A surface rich in methionine, leucine, isoleucine and proline offers few side chains for salt bridges or hydrogen bonds, so a binder has to recognize it largely by shape and by whatever backbone lies exposed. That is the problem at this site on an ester cyclase from Chloroflexota, where the binder is a nanobody (VHH). All structures and binding effects described here are computed, and none is measured.

The target, possibly one domain of a larger protein: MSVEQNKTIVRRYLEEAVSKGSMSAIETYVSRDIVFTSPYTPQPINGIEGFKQMIGMLHTAFPDLKIHEEDALCEGNTVATRWFATGTHQGDFMGHKPSGRHFKISGQSIYRIKDGKIVEGWVNDDSLGMLQQLGIIPMSS

The starting nanobody: QVQLQESGGGLVQPGGSLRLSCAASGTGTLSNYVGWYRQAPGKERELVASILILDITVYAESVEGRFTISRDNVKNTLYLQMNSLKPEDTAMYYCRDLFYQSWGQGTQVTVSS

The two are predicted to dock like this:
């Protein structure tokens, strides 16, 4: 796969699988044997069903979730992205009832691509800031 | 699928203490994102305490300072230490895996004068 093909896979994954929450897009861009680490998965996820669970949880809480990709770099089969995410707290999130509040947080991810699919991923973002913006924890300190 | 099982409930006098436990059974593992809920008769189930991202603990205002949520990652067991119990704490207590969205069957806590 070329550098440009790998970047396109990740961009479409962020648009269709993550932002739109499309289960068919997950099957298109995510390996059945995905290993995935993020703030929203307390241990690494092994397998596509756990990945679908994570996306489902996020879209229940934030039906308008959107990832805004800002940069992408690729070396070999590894893509690094810089992005920010937005959403509105309209459903249950980790046991907290919807607040109606909005969030905007920055984040970065690294993805490994094999056979046109994401096989491994690592996400870090401003999860603390998100919890503060949603009012789940106080802003002071 | 994670099957959750609570224990440690019982009858206690006001001012007393109890410690609840929750463990996964079967082939599943309790995630690090966990919570305790309670439901009193005629009331909605409410979140009492949770462990979230960054190991941040969150408590309902009504129990803050009296209850402590903790987790033993080696034993894969969630705890709720309940001190200074009041009659208002009488409820069925449930553990929940906040990621896998699984629930326990509940354990009754009765605080009676």
């Amino acid at each position: 796969m070329s550098v440009e093909q790998n970047k396109t896979i990740v961009r479409r994954y962020l648009e269709e699988a993550v932002s739109k929450g499309s289960m068919s897009a997950i099957e298109t861009y995510v390996s059945r044997d995905i290993v995935f680490t993020s703030p929203y998965t307390p241990q690494p996820i092994n397998g596509i069903e756990g990945f679908k669970q994570m996306i489902g949880m996020l879209h229940t809480a934030f039906p308008d979730l959107k990832i805004h990709e800002e940069d992408a770099l690729c070396e070999g089969n590894t893509v690094a992205t810089r992005w920010f995410a937005t959403g509105t707290h309209q459903g249950d999130f980790m046991g907290h009832k919807p607040s109606g509040r909005h969030f905007k947080i920055s984040g970065q991810s690294i993805y490994r691509i094999k056979d046109g699919k994401i096989v491994e991923g690592w996400v870090n973002d401003d999860s603390l800031g998100m919890l503060q913006q949603l009012g789940i924890i106080p802003m002071s300190s | 699928q994670v099957q959750l099982q609570e224990s440690g409930g019982g009858l206690v006098q006001p001012g007393g203490s109890l410690r609840l436990s929750c463990a996964a059974s079967g082939t599943g593992t309790l995630s690090n994102y966990v919570g305790w809920y309670r439901q009193a008769p005629g009331k909605e189930r409410e979140l009492v305490a949770s462990i979230l991202i960054l190991d941040i603990t969150v408590y309902a205002e009504s129990v803050e300072g009296r209850f402590t949520i903790s987790r033993d990652n080696v034993k894969n067991t969630l705890y709720l230490q309940m001190n200074s119990l009041k009659p208002e704490d009488t409820a069925m207590y449930y553990c929940r895996d906040l990621f896998y969205q699984s629930w326990g069957q509940g354990t009754q806590v009765t605080v009676s004068s």

Numbering runs sequentially along each chain, not by an antibody scheme. Every substitution is in the binder, and each step is compared with the working design, the best so far.

In the first step, the interaction made by the S50->L variant is predicted to lose much of the starting design's strength. S50, in CDR2, only grazes target H96, and with leucine there is no reliable pose. A small polar side chain may fit here where a bulkier one does not.

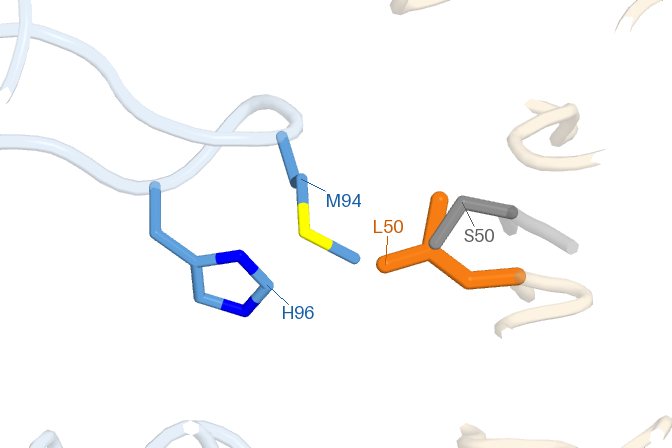
S50->L beside target M94 and H96, with the old side chain gray, the new one orange and target residues blue. Only one of the repeated predictions is pictured each time, with dashes for its possible hydrogen bonds; a bond that most other predictions lack is treated as absent in the text.

I53->K is predicted to be strongly unfavorable for binding. I53, also in CDR2, rests against S127 and L131 on a target helix, and the lysine variant finds no convincing placement. Putting a charge against leucine in place of a compact hydrocarbon is a likely cost.

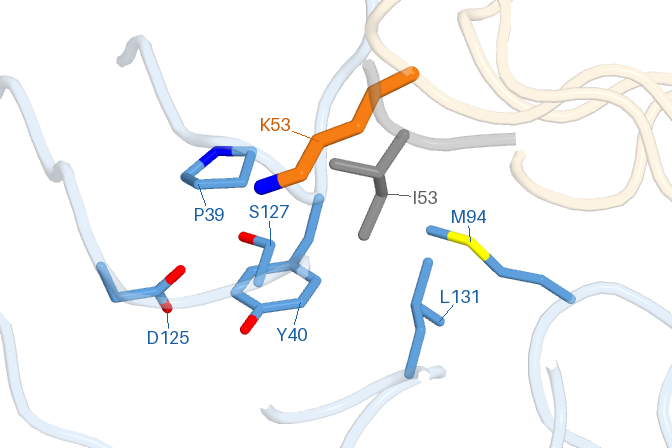
I53->K laid onto the earlier pose, near target P39, M94, S127 and L131.

The form with Y33->L and F99->T is expected to perform far worse than the working design. Y33 in CDR1 hydrogen-bonds to the target's P39 backbone and touches P39, Y40, P42 and M94. F99 in CDR3 lies against target Y40, T41, I45, M54 and M57. Removing both rings leaves no dependable pose, though the loss cannot be divided between them.

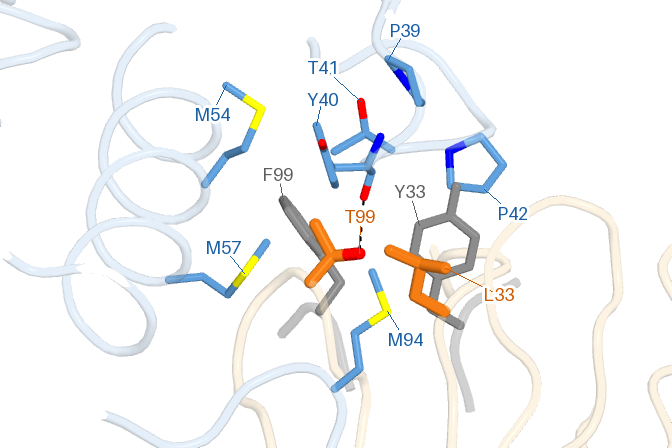
Y33->L and F99->T near target P39 to P42, M54, M57 and M94.

With L52->G and Q101->P, the modelled interaction weakens sharply, and its geometry becomes uncertain. L52 in CDR2 only brushes target M94, H96 and I136, as Q101 in CDR3 does target Q53 and M57. Such light contacts explain little, but glycine loosens a backbone and proline constrains it, so either might reshape its loop.

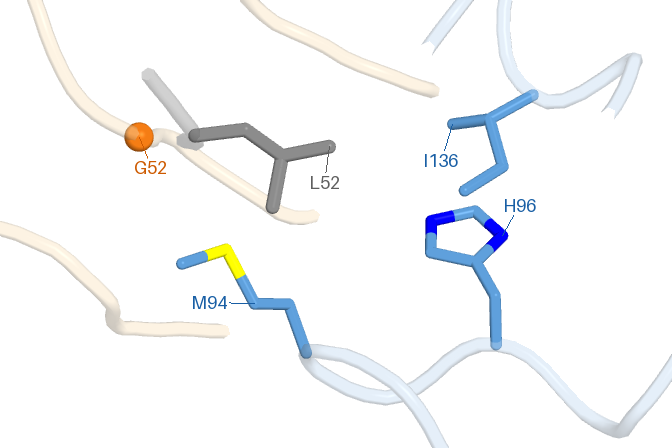
L52->G laid onto the earlier pose, near target M94, H96 and I136.

N32->K with V34->M, both in CDR1, is computed to be favorable for binding, and the pair enters the working design. K32 meets target P42 as asparagine did, and position 34 has no steady target contact either way. The gains lie elsewhere: binder Y33 now touches target T41 and hydrogen-bonds to its backbone, and binder Y100 settles against target Q53. The effect is probably indirect and cannot be assigned to one substitution.

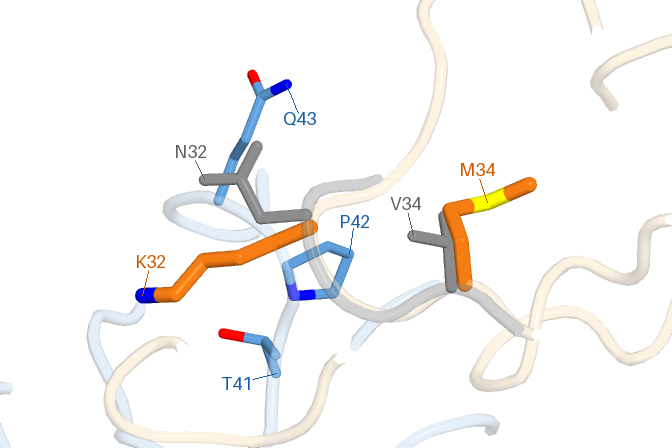
N32->K and V34->M near target T41, P42 and Q43.

The form with I56->F and Y100->H performs worse than the working design in the prediction. In CDR2, F56 keeps the contact with target I137 and adds L128. In CDR3, however, the smaller H100 only skims target P42 and Q53, and binder Y33 loses its bond to the T41 backbone. These losses may outweigh the added hydrophobic contact.

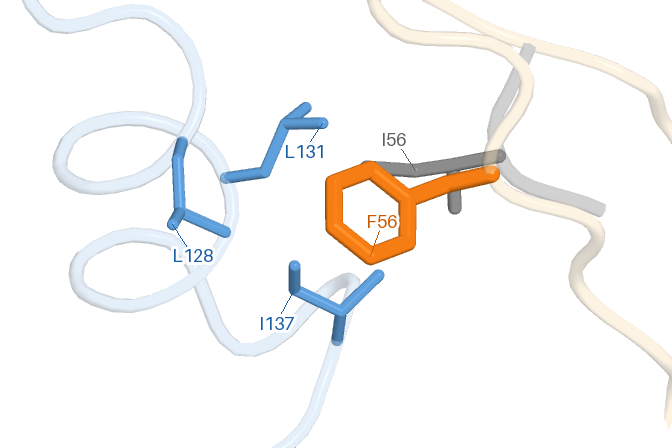
I56->F near target L128, L131 and I137.

The variant carrying I53->V and F99->I loses a great deal of predicted strength. In the working design, I53 touches target P39, M94 and S127, while F99 touches target T41, P42, Q53, M54 and M57. Both replacements are hydrophobic but smaller, and no trustworthy pose results, which suggests that reach or shape matters at one or both positions.

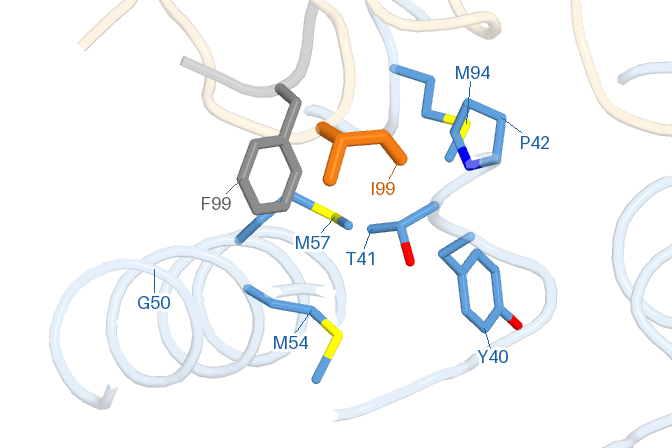
F99->I near target Y40, T41, P42, M54 and M57.

L98->I, in CDR3, is strongly unfavorable for computed binding. Both isomers touch target M94, but binder Y33 loses its bond to the T41 backbone and binder framework residue L47 loses contact with target G95. Isoleucine branches at the beta carbon, next to the backbone, and may disturb its neighbors.

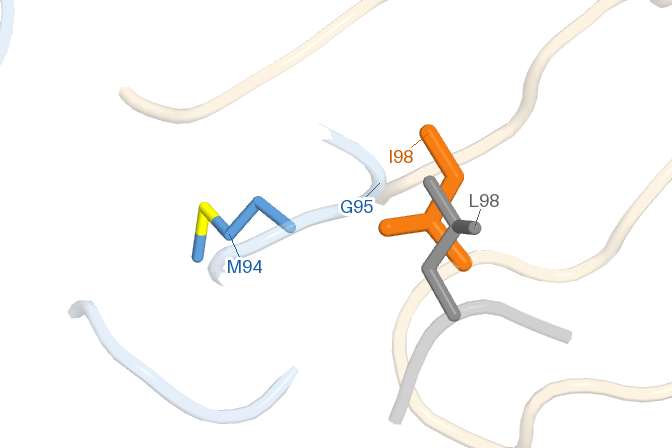
L98->I beside target M94 and G95.

With K32->F and L98->F, the binder is predicted to perform better, and this becomes the working design. K32 touches only target P42, whereas F32 spreads along P39, Y40, T41 and P42 and forms a backbone-to-backbone hydrogen bond with Y40. F98 covers target G95 as well as M94. Binder Y33 and L52 gain contact with target L131, and binder I53 with L128. Binder S31 leaves P42 and Y33 gives up its bonds to the P39 and T41 backbone, so broader nonpolar contact appears to repay those losses.

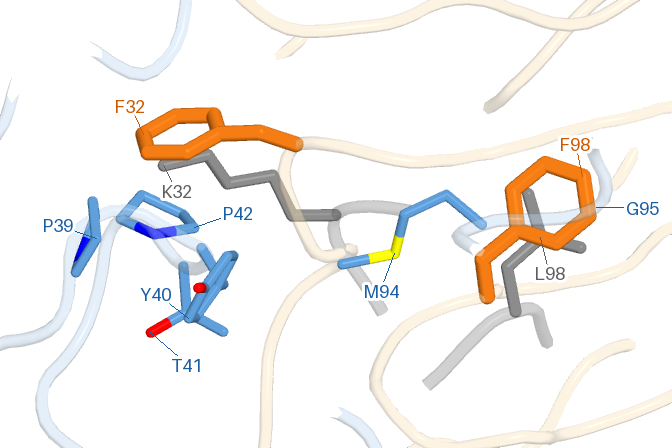
K32->F and L98->F against target P39 to P42, M94 and G95.

The interaction made by the variant with I53->K and F99->V is expected to be far weaker than the working design's. I53 now lies on target S127, L128 and L131, and F99 on target Y40, T41, I45, M54 and M57. Charging one contact and shrinking the other leaves no credible pose. Since lysine at 53 is damaging alone earlier, this says little about valine.

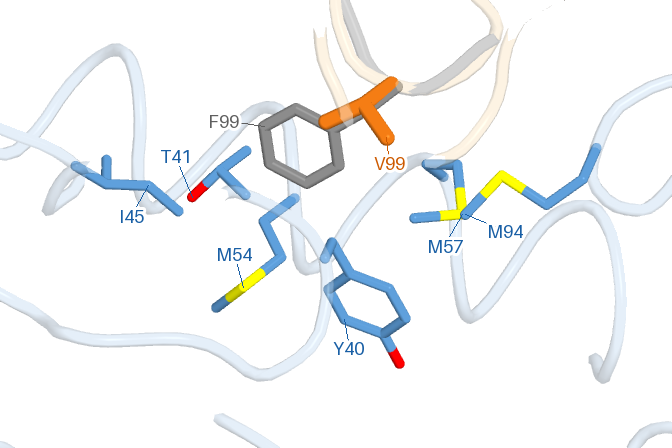
F99->V laid onto the earlier pose, near target Y40, T41, I45, M54 and M57.

L30->M, in CDR1, is favorable for predicted binding and joins the working design. Leucine and methionine alike make only glancing contact with target P42, so the contacts do not explain the gain.

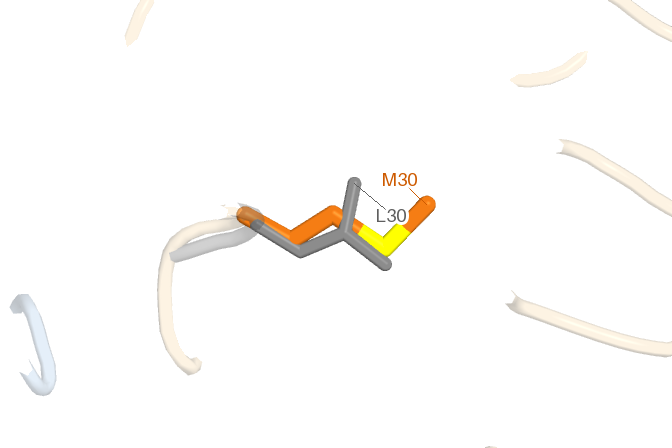
L30->M, with no target residue close enough to be drawn.

The form with L54->G and F98->L is modelled on a par with the working design, which stays unchanged. G54 in CDR2 gives up a faint contact with target L128, and L98 keeps target M94 but not G95. Binder I53 loses target L128 and L131, while binder L47 gains H96 and binder F99 gains M94. The exchanges seem to balance, suggesting that neither the side chain at 54 nor the ring at 98 is essential.

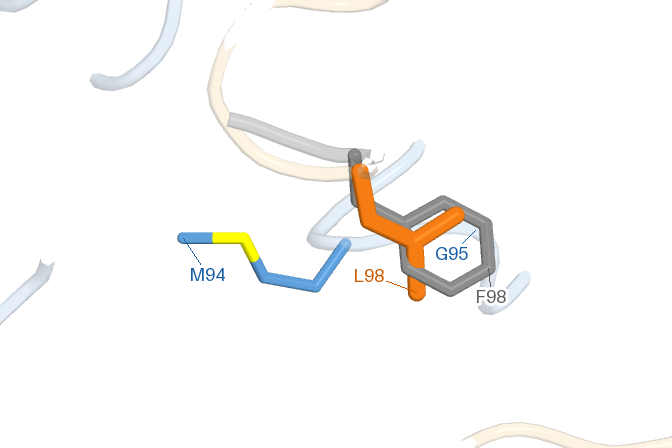
F98->L beside target M94 and G95.

With F32->M and L54->I, the computed interaction falls far below the working design's. M32 still touches target Y40, T41 and P42, but loses P39 and the backbone bond with Y40. I54 loses the light touch on target L128. Because position 54 tolerates glycine in the previous step, the missing ring is the likelier cause, although branching at 54 could also hurt.

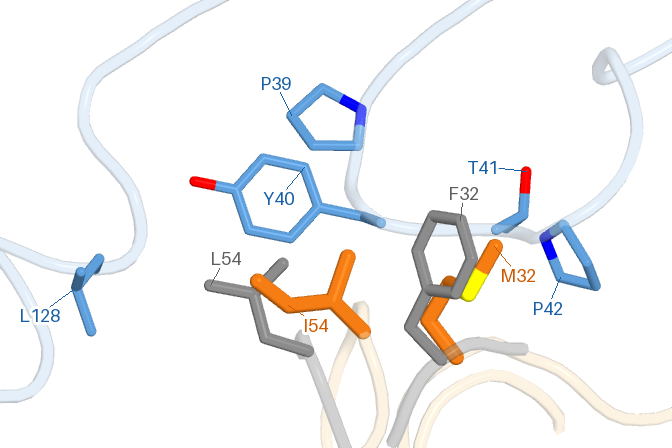
F32->M and L54->I near target P39 to P42 and L128.

F98->I is predicted to be strongly unfavorable for binding. Phenylalanine covers target M94 and G95, while isoleucine yields no well-defined complex. Leucine and phenylalanine are both accepted here and isoleucine fares badly against each, pointing again to beta branching.

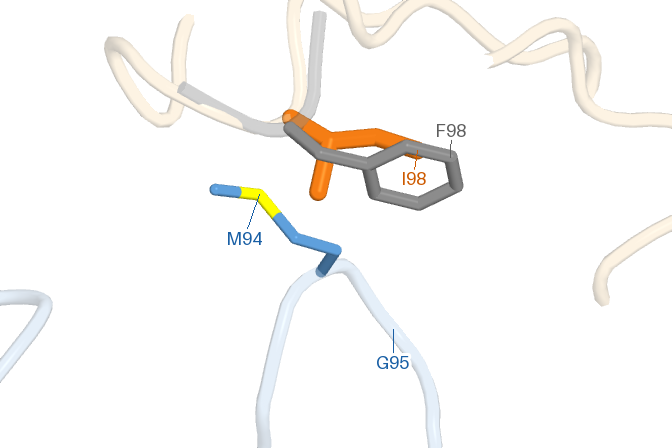
F98->I beside target M94 and G95.

The form with S50->F and I53->P is expected to perform far worse than the working design. F50 presses on target H96, which serine only grazes, but P53 has no steady contact where isoleucine meets target S127, L128 and L131. Losing that helix contact is a plausible cause, and given the result with leucine, so is bulk at 50.

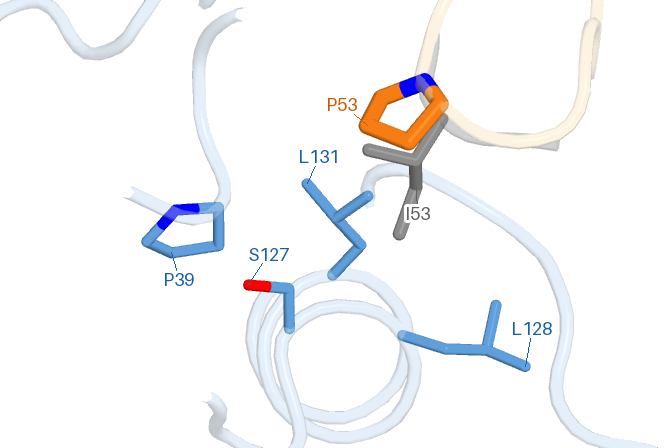
I53->P near target P39, S127, L128 and L131.

The best design overall carries L30->M, N32->F, V34->M and L98->F. It is predicted to bind far better than the start, and its interface is modelled with confidence.

Its sequence: QVQLQESGGGLVQPGGSLRLSCAASGTGTMSFYMGWYRQAPGKERELVASILILDITVYAESVEGRFTISRDNVKNTLYLQMNSLKPEDTAMYYCRDFFYQSWGQGTQVTVSS

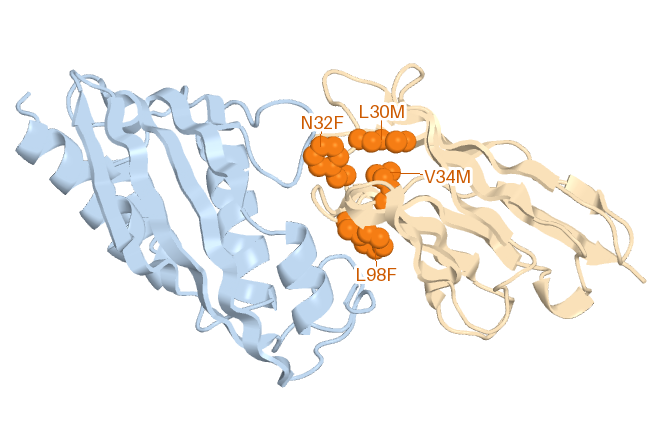
The final complex, with the target pale blue, the binder pale orange and side chains that differ from the start as orange spheres.

Against this target, the predictions favor aromatic rings around the P39 to P42 loop. Binder F32 lies along that loop and pairs with the Y40 backbone, Y33 spans target Y40, M94 and L131, and F99 reaches from the loop to target I45, M54 and M57. Binder Y100 touches target T41 and has a backbone hydrogen bond to Q53. The case for each ring is partly inferred, since these positions change only in paired substitutions.

Elsewhere the predictions favor well-fitted nonpolar side chains: binder I53 on the target's S127, L128 and L131 helix face, supported by L52 on L131, I56 on I137 and V58 on H96, with phenylalanine or leucine at 98 over target M94. Methionine at 30 helps for unclear reasons, and position 50 does best left as serine. The changes to avoid are lysine at 53, isoleucine at 98 and bulk at 50, and probably also proline at 53 and smaller replacements for the aromatic rings.